# Minibinder mutants against a pentapeptide repeat protein

The target is a pentapeptide repeat-containing protein from Chloroflexota.

Target sequence: MANQQPIDLLRQGVNAWNAWRQGNPGAGPDLNEADLSGVDLSGANLNRVNLSGTKMSGAILSKADLSWSSLVGADLSEANLRGANLSGADLSAANLTLADLSNADLSKAVLIDTNLIEADLSEANLTDADLTGAFLGQANFRGTLVTPEQLNKAKSPDDIP

Starting binder sequence: SKPREEKIKLLSEIGQEVYREGKRKGKTKEEIEKEIREIAYAALNEDEVSELYDYVAKNVKEVKMLDTLITALGQVHYKLRKEAEQ

Predicted complex (target, then binder):
Amino acid sequence: MANQQPIDLLRQGVNAWNAWRQGNPGAGPDLNEADLSGVDLSGANLNRVNLSGTKMSGAILSKADLSWSSLVGADLSEANLRGANLSGADLSAANLTLADLSNADLSKAVLIDTNLIEADLSEANLTDADLTGAFLGQANFRGTLVTPEQLNKAKSPDDIP
Amino acid sequence: SKPREEKIKLLSEIGQEVYREGKRKGKTKEEIEKEIREIAYAALNEDEVSELYDYVAKNVKEVKMLDTLITALGQVHYKLRKEAEQ
Repeated sequence: MANQQPIDLLRQGVNAWNAWRQGNPGAGPDLNEADLSGVDLSGANLNRVNLSGTKMSGAILSKADLSWSSLVGADLSEANLRGANLSGADLSAANLTLADLSNADLSKAVLIDTNLIEADLSEANLTDADLTGAFLGQANFRGTLVTPEQLNKAKSPDDIP
Repeated sequence: SKPREEKIKLLSEIGQEVYREGKRKGKTKEEIEKEIREIAYAALNEDEVSELYDYVAKNVKEVKMLDTLITALGQVHYKLRKEAEQ
């Protein structure tokens, strides 16, 4: 019968995973706290997947569809998210230190209390994203679609007298 | 307010020492974060975690330590805020 361990399917490769997602569009896979560090997930269909608390340090997620996923508390440090679709994703309390988010779609993403130290957000779309409490030290915002009002909700480490 | 300021300073020092000791013992960043979260969650309400977050952001200069502390405290703050939203 069908495999009840989505992590094993994902580790078989993105093509197998994507084929399964196409056949199971109403499924809500739960990868809560899975260890996917360094795994190549480029182009993976991770729409609406529960990735809360996952370890994805150094993962390759370029052009992956992470829209409306839960990434609460996930470790995405040093991940490659170039061109990924993160629209509507919940990244609250996630670690995105040194992540490459260039050209990513983060529209409507929830980035509450998210660590974005040294993240590359160049050319990313942050329209309607919630940056409340996000830590933006040394992040790259060149060409980013974001408003000063959104940035004012974030916190900064450089406010030393 | 003076006892609160002293509490925040103390917890910042404790968090920094948890980081240093964890690094000396070869603990992973995640293990260190978990210890910091447990201490902060047990000791602080939402407003106090926000104050500690700000204090750490202002006073901790080592980037790797700051990263670890901010990640842990952001997770505690998020959790406490969700608990307060009945």

All structures and binding outcomes here are computed predictions, and none is a measurement.

## Along binder helices 3 and 4

Mutant 1 alters the starting binder by A57L in helix 3 and D67Y in helix 4. Its predicted grip on the target is thereby loosened. Both mutations add hydrophobic bulk, and D67Y also removes a negative charge. Neither the start nor this mutant docks reliably, so there are no contacts to compare, and the loss cannot be assigned to either mutation. The start remains the running best.

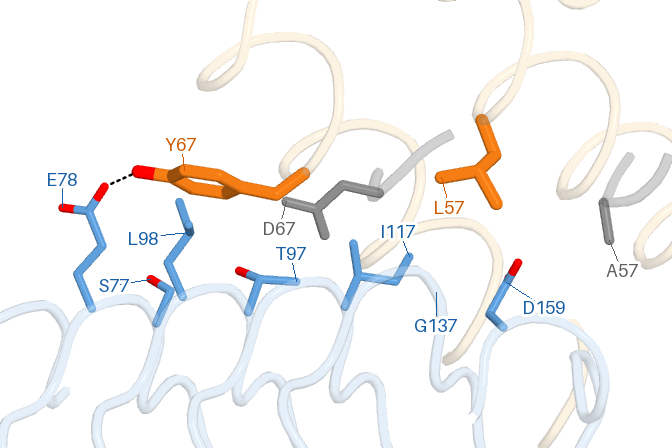
Binder mutations D67Y and A57L, with old side chains in gray, new ones in orange, and target residues including T97, L98, I117 and D159 in blue. In every panel, a dashed line is a polar contact in that particular model; some don't hold up in repeat predictions, and the text doesn't count them.

Mutant 2 carries I70S and R81H, both in helix 4, and it would seem that they leave predicted affinity lower. A branched hydrophobic side chain becomes small and polar, and a long cation becomes a shorter, mostly neutral ring. The binder's placement is uncertain before and after, so contacts cannot say which change matters. Both are dropped.

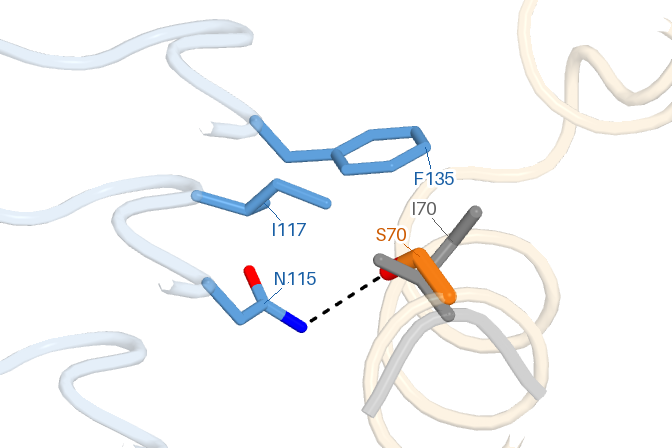
Binder mutation I70S with target residues N115, I117 and F135.

So here's the deal with mutant 3, which pairs S50E in helix 3 with Y78H in helix 4: it is predicted to bind worse than the start. Position 50 gains length and a negative charge, while position 78 takes a smaller, more polar ring. No dependable binding geometry links either change to the result, and neither is kept.

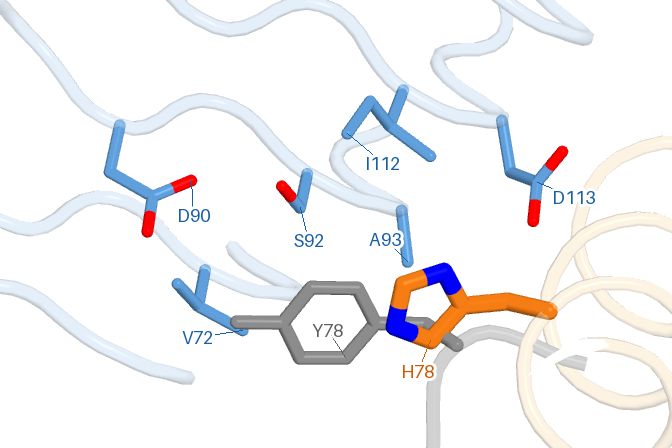
Binder mutation Y78H with target residues V72, D90, S92, A93, I112 and D113.

In the prediction for mutant 4, K58H in helix 3 and D67P in helix 4 render the binder less sticky toward the target. Proline lacks the amide hydrogen used in helical hydrogen bonds and may disturb helix 4. That is only an inference, since the complex is poorly defined and position 58 loses its lysine at the same time. The running best is unchanged.

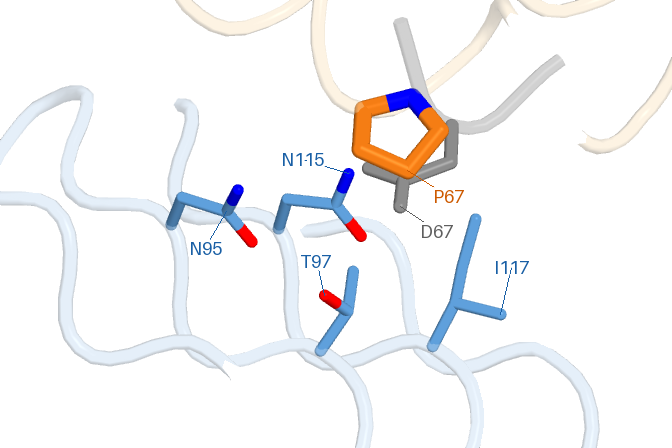
Binder mutation D67P with target residues N95, T97, N115 and I117.

Mutant 5 is A57L alone, and according to the structural model it decreases binding. Leucine at this helix 3 position is therefore unfavorable in the starting sequence even without D67Y. The docking is again too uncertain to show why, and the running best keeps A57.

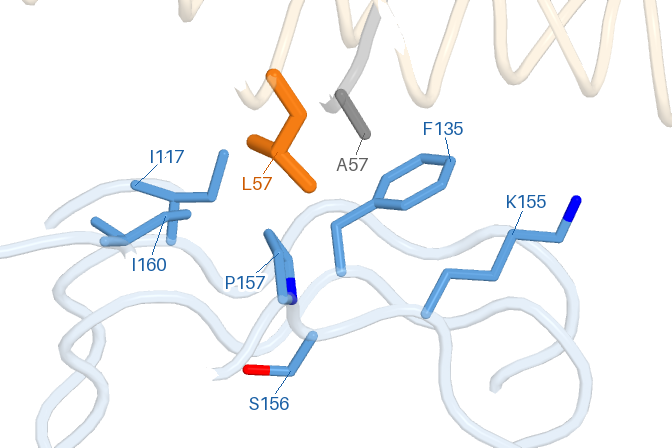
Binder mutation A57L with target residues including I117, F135, K155 and I160.

## Helix 4 and binder position 50

In mutant 6, the binder is altered by G74Y in helix 4, and its modelled hold on the target slackens. A large aromatic ring now stands where there was no side chain. It may need more room than is available, but neither version settles clearly on the target, so contacts offer no explanation. G74 stays.

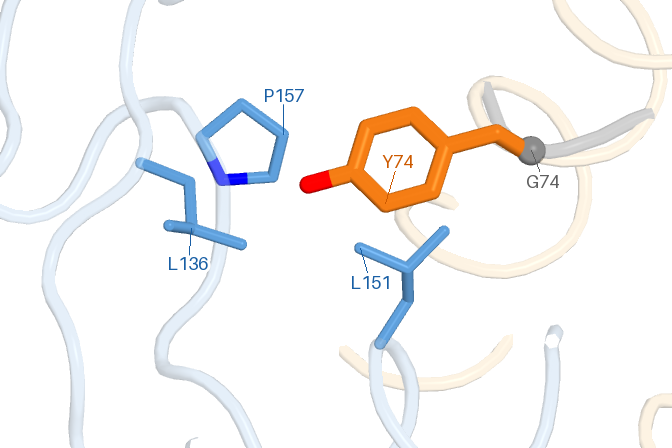
Binder mutation G74Y with target residues L136, L151 and P157, the old binder laid onto the new pose.

Mutant 7 combines V63R and D67Y in helix 4, and it would seem that they leave predicted affinity far higher. The binder now takes a well-defined position on the target. Its R63 forms a salt bridge with target E118. Its Y67 rests against target T97, L98, I117 and E118, with a hydrogen bond to E118 and a backbone hydrogen bond to N115.

The chemistry suits a hydrophobic patch bordered by an acid. Arginine supplies a countercharge that valine cannot, and tyrosine offers a ring and a hydroxyl in place of an aspartate that target E118 might repel. The gain belongs to the pair, since neither is tested alone, and D67Y does not bring a gain alongside A57L in mutant 1. Mutant 7 becomes the running best.

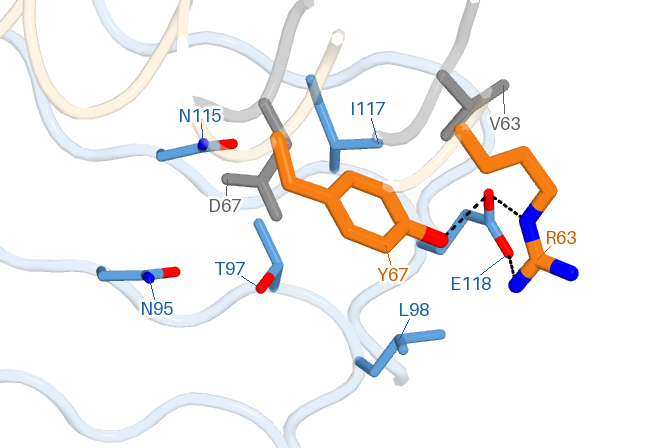
Binder mutations D67Y and V63R with target residues N95, T97, L98, N115, I117 and E118.

Here's the deal with mutant 8, which adds S50D and H77R: it is expected to bind much worse. In the running best, binder S50 hydrogen-bonds to target K155, and binder H77 lies against target D113 and hydrogen-bonds to it. The new charges look complementary to those partners, yet the mutant no longer docks reliably. Size and hydrogen-bond geometry may matter more than charge at one or both sites. Neither mutation is carried forward.

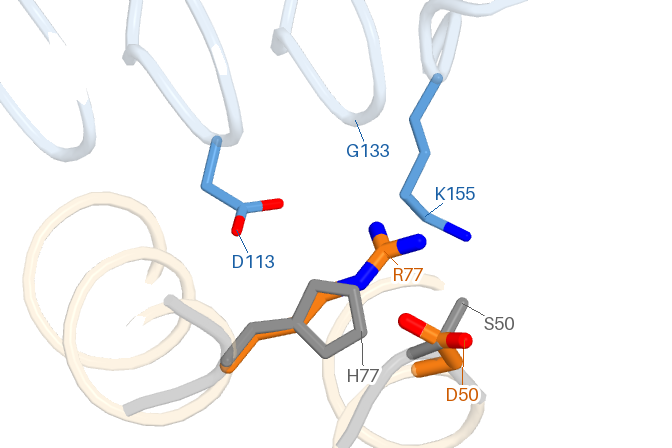
Binder mutations H77R and S50D with target residues D113, G133 and K155.

## Around binder positions 53 and 57

Mutant 9 puts A57L on the running best, and in this prediction it renders the binder far less sticky. Binder A57 has no consistent contact with the target, and with leucine the whole placement becomes uncertain. No lost alanine contact explains the drop, so perhaps the larger side chain fits poorly among its neighbors. Mutant 7 remains the running best.

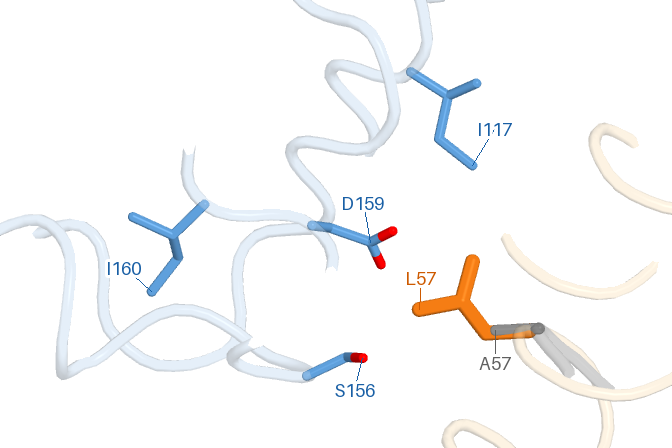
Binder mutation A57L with target residues I117, S156, D159 and I160.

Mutant 10 carries Y53I in helix 3 and M65E in helix 4, which according to the structural model increase binding. Binder Y53 lies against target F135 and K155, and the smaller I53 keeps the contact with F135. Position 65 has no persistent target partner as either methionine or glutamate. Elsewhere, binder Y78 loses its packing with target V72, as does binder R81 with target D113.

These contacts do not explain the gain. Isoleucine may sit more comfortably beside target F135, or glutamate may suit the binder's own surface, but the effects are not separated. Both mutations enter the running best.

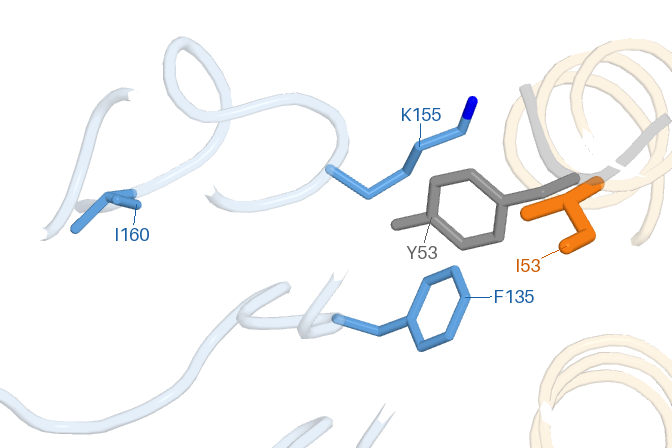
Binder mutation Y53I with target residues F135, K155 and I160.

For mutant 11, this new running best is altered by A57L. Its predicted grip is thereby tightened. Where alanine makes no lasting contact, binder L57 reaches target I160, bringing aliphatic side chains together.

The same mutation is unfavorable in mutants 5 and 9, so its value depends on the surrounding sequence. Only Y53I and M65E distinguish this mutant from mutant 9. Position 53 lies about one helical turn from 57, which suggests that removing the tyrosine leaves room for leucine, although a role for E65 is not excluded. Mutant 11 is now the running best.

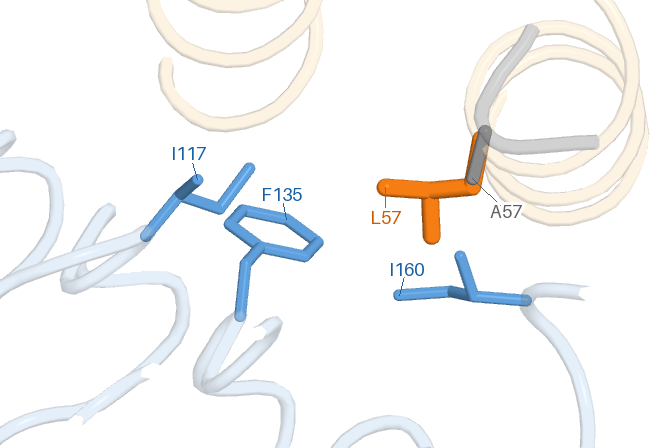
Binder mutation A57L with target residues I117, F135 and I160.

## The helix faces opposite target D113, F135 and K155

Mutant 12 introduces R63E and G74N, and it would seem that they leave computed affinity far lower. In the running best, binder R63 pairs with target E118, while binder G74 only grazes target A93, D113 and F135. The mutant has no trustworthy docking. Glutamate would turn the salt bridge into a meeting of like charges, and asparagine could crowd the spot where helix 4 passes over the target. Either might account for the loss, and both are dropped.

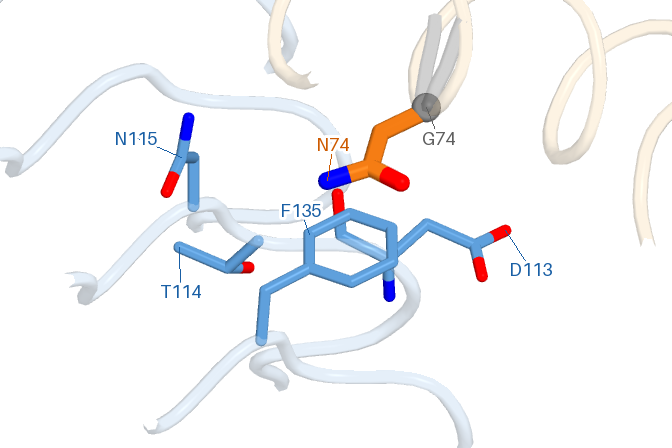
Binder mutation G74N with target residues D113, T114, N115 and F135, the mutant laid onto the earlier design's pose.

The deal with mutant 13, carrying S50Q and G74Y, is that it is predicted to bind much worse. Binder S50 engages target K155 through hydrogen bonds, including a backbone one, and G74 skims the target surface. After the mutations, the binding arrangement is unresolved. Glutamine may be too long to reproduce the serine's geometry, and tyrosine may not fit at 74. Crowding there would agree with mutants 6 and 12, though this pair does not isolate it. The running best stays as it is.

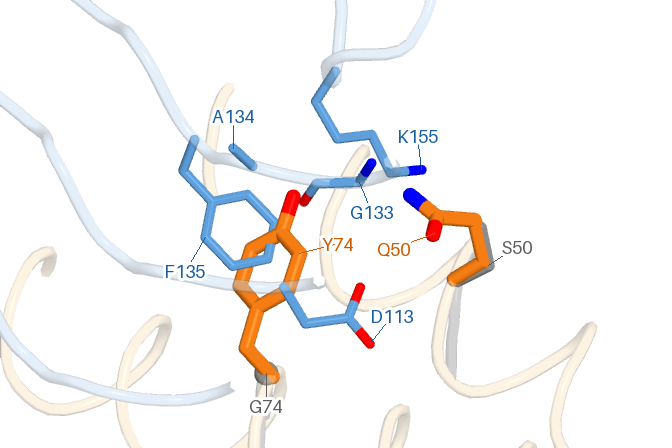
Binder mutations G74Y and S50Q with target residues D113, G133, A134, F135 and K155, the mutant laid onto the earlier design's pose.

In the model of mutant 14, L57P renders the binder less sticky. The complex stays well defined, with binder P57 touching target F135 and P157 instead of I160. Binder I70 gains packing against target N115, but binder S50 loses its backbone hydrogen bond to target K155. Proline plausibly distorts helix 3, at a cost the new contacts do not repay. L57 is retained.

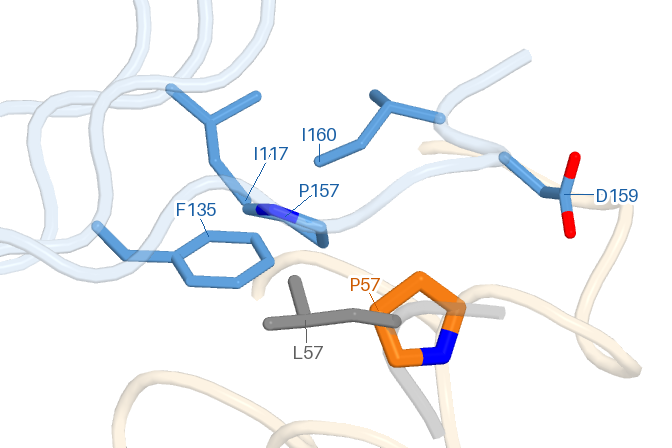
Binder mutation L57P with target residues I117, F135, P157, D159 and I160.

Mutant 15 pairs D54L in helix 3 with H77F in helix 4, and according to the structural model they decrease binding sharply. In the running best, binder D54 forms a salt bridge with target K155, and binder H77 hydrogen-bonds to target D113. Neither nonpolar replacement can make those side-chain bonds, and the mutant cannot be placed with confidence. Leaving the charged target residues without these partners is a likely cause, though each mutation's share is unknown. Neither is kept.

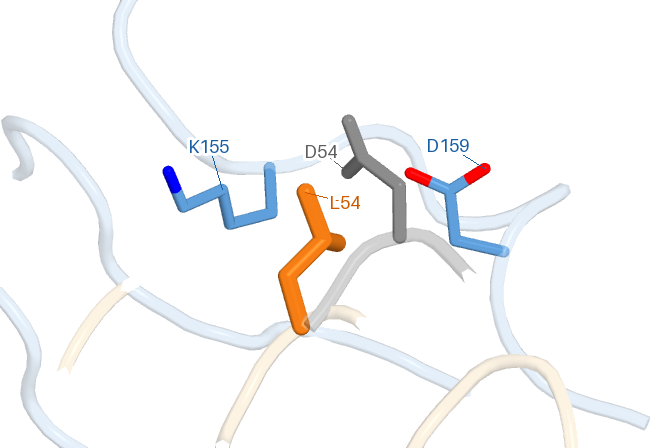
Binder mutation D54L with target residues K155 and D159.

## The interface as a whole

The best design overall is mutant 11, which carries Y53I, A57L, V63R, M65E and D67Y. It is predicted to bind far better than the start, through a confidently modelled interface with the target's loops.

Final binder sequence: SKPREEKIKLLSEIGQEVYREGKRKGKTKEEIEKEIREIAYAALNEDEVSELIDYVLKNVKERKELYTLITALGQVHYKLRKEAEQ

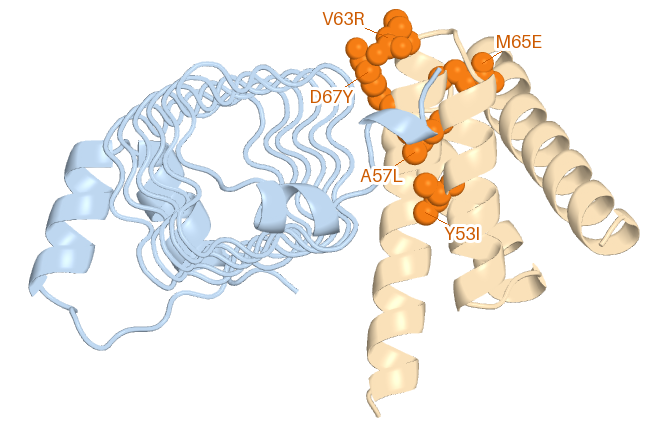
The whole final complex, with the target in pale blue, the binder in pale orange, and side chains that differ from the start as orange spheres.

The predictions favor a hydrophobic center with matched polar partners around it. Binder I53, L57, L66 and I70 together cover target I117, F135 and I160 with aliphatic side chains, although leucine at 57 is favored only once I53 and E65 are present. On helix 4, the largest gain comes from a cation at 63 together with a hydrogen-bonding aromatic at 67. Both engage target E118, and the ring also covers target T97, L98 and I117.

Further along that helix, binder T71 hydrogen-bonds to target N115, and binder Q75 to the backbone of target A93. Target D113 receives a hydrogen bond from binder H77 and a salt bridge from binder R81, while binder Y78 spreads over target V72, S92, A93, I112 and D113. On helix 3, the small hydroxyl side chain of S50 and the acid D54 hold target K155. Helix 2, untested by mutation, contributes K29, which bonds to target D75 and S77, although binder E30 brings a like charge close to D75.

The predictions favor keeping glycine at binder position 74 and avoiding proline at 57. With less certainty, because these mutations come in pairs, they also argue against an acid at 63, proline at 67, larger side chains at 50, a nonpolar residue at 54, and arginine or phenylalanine in place of H77.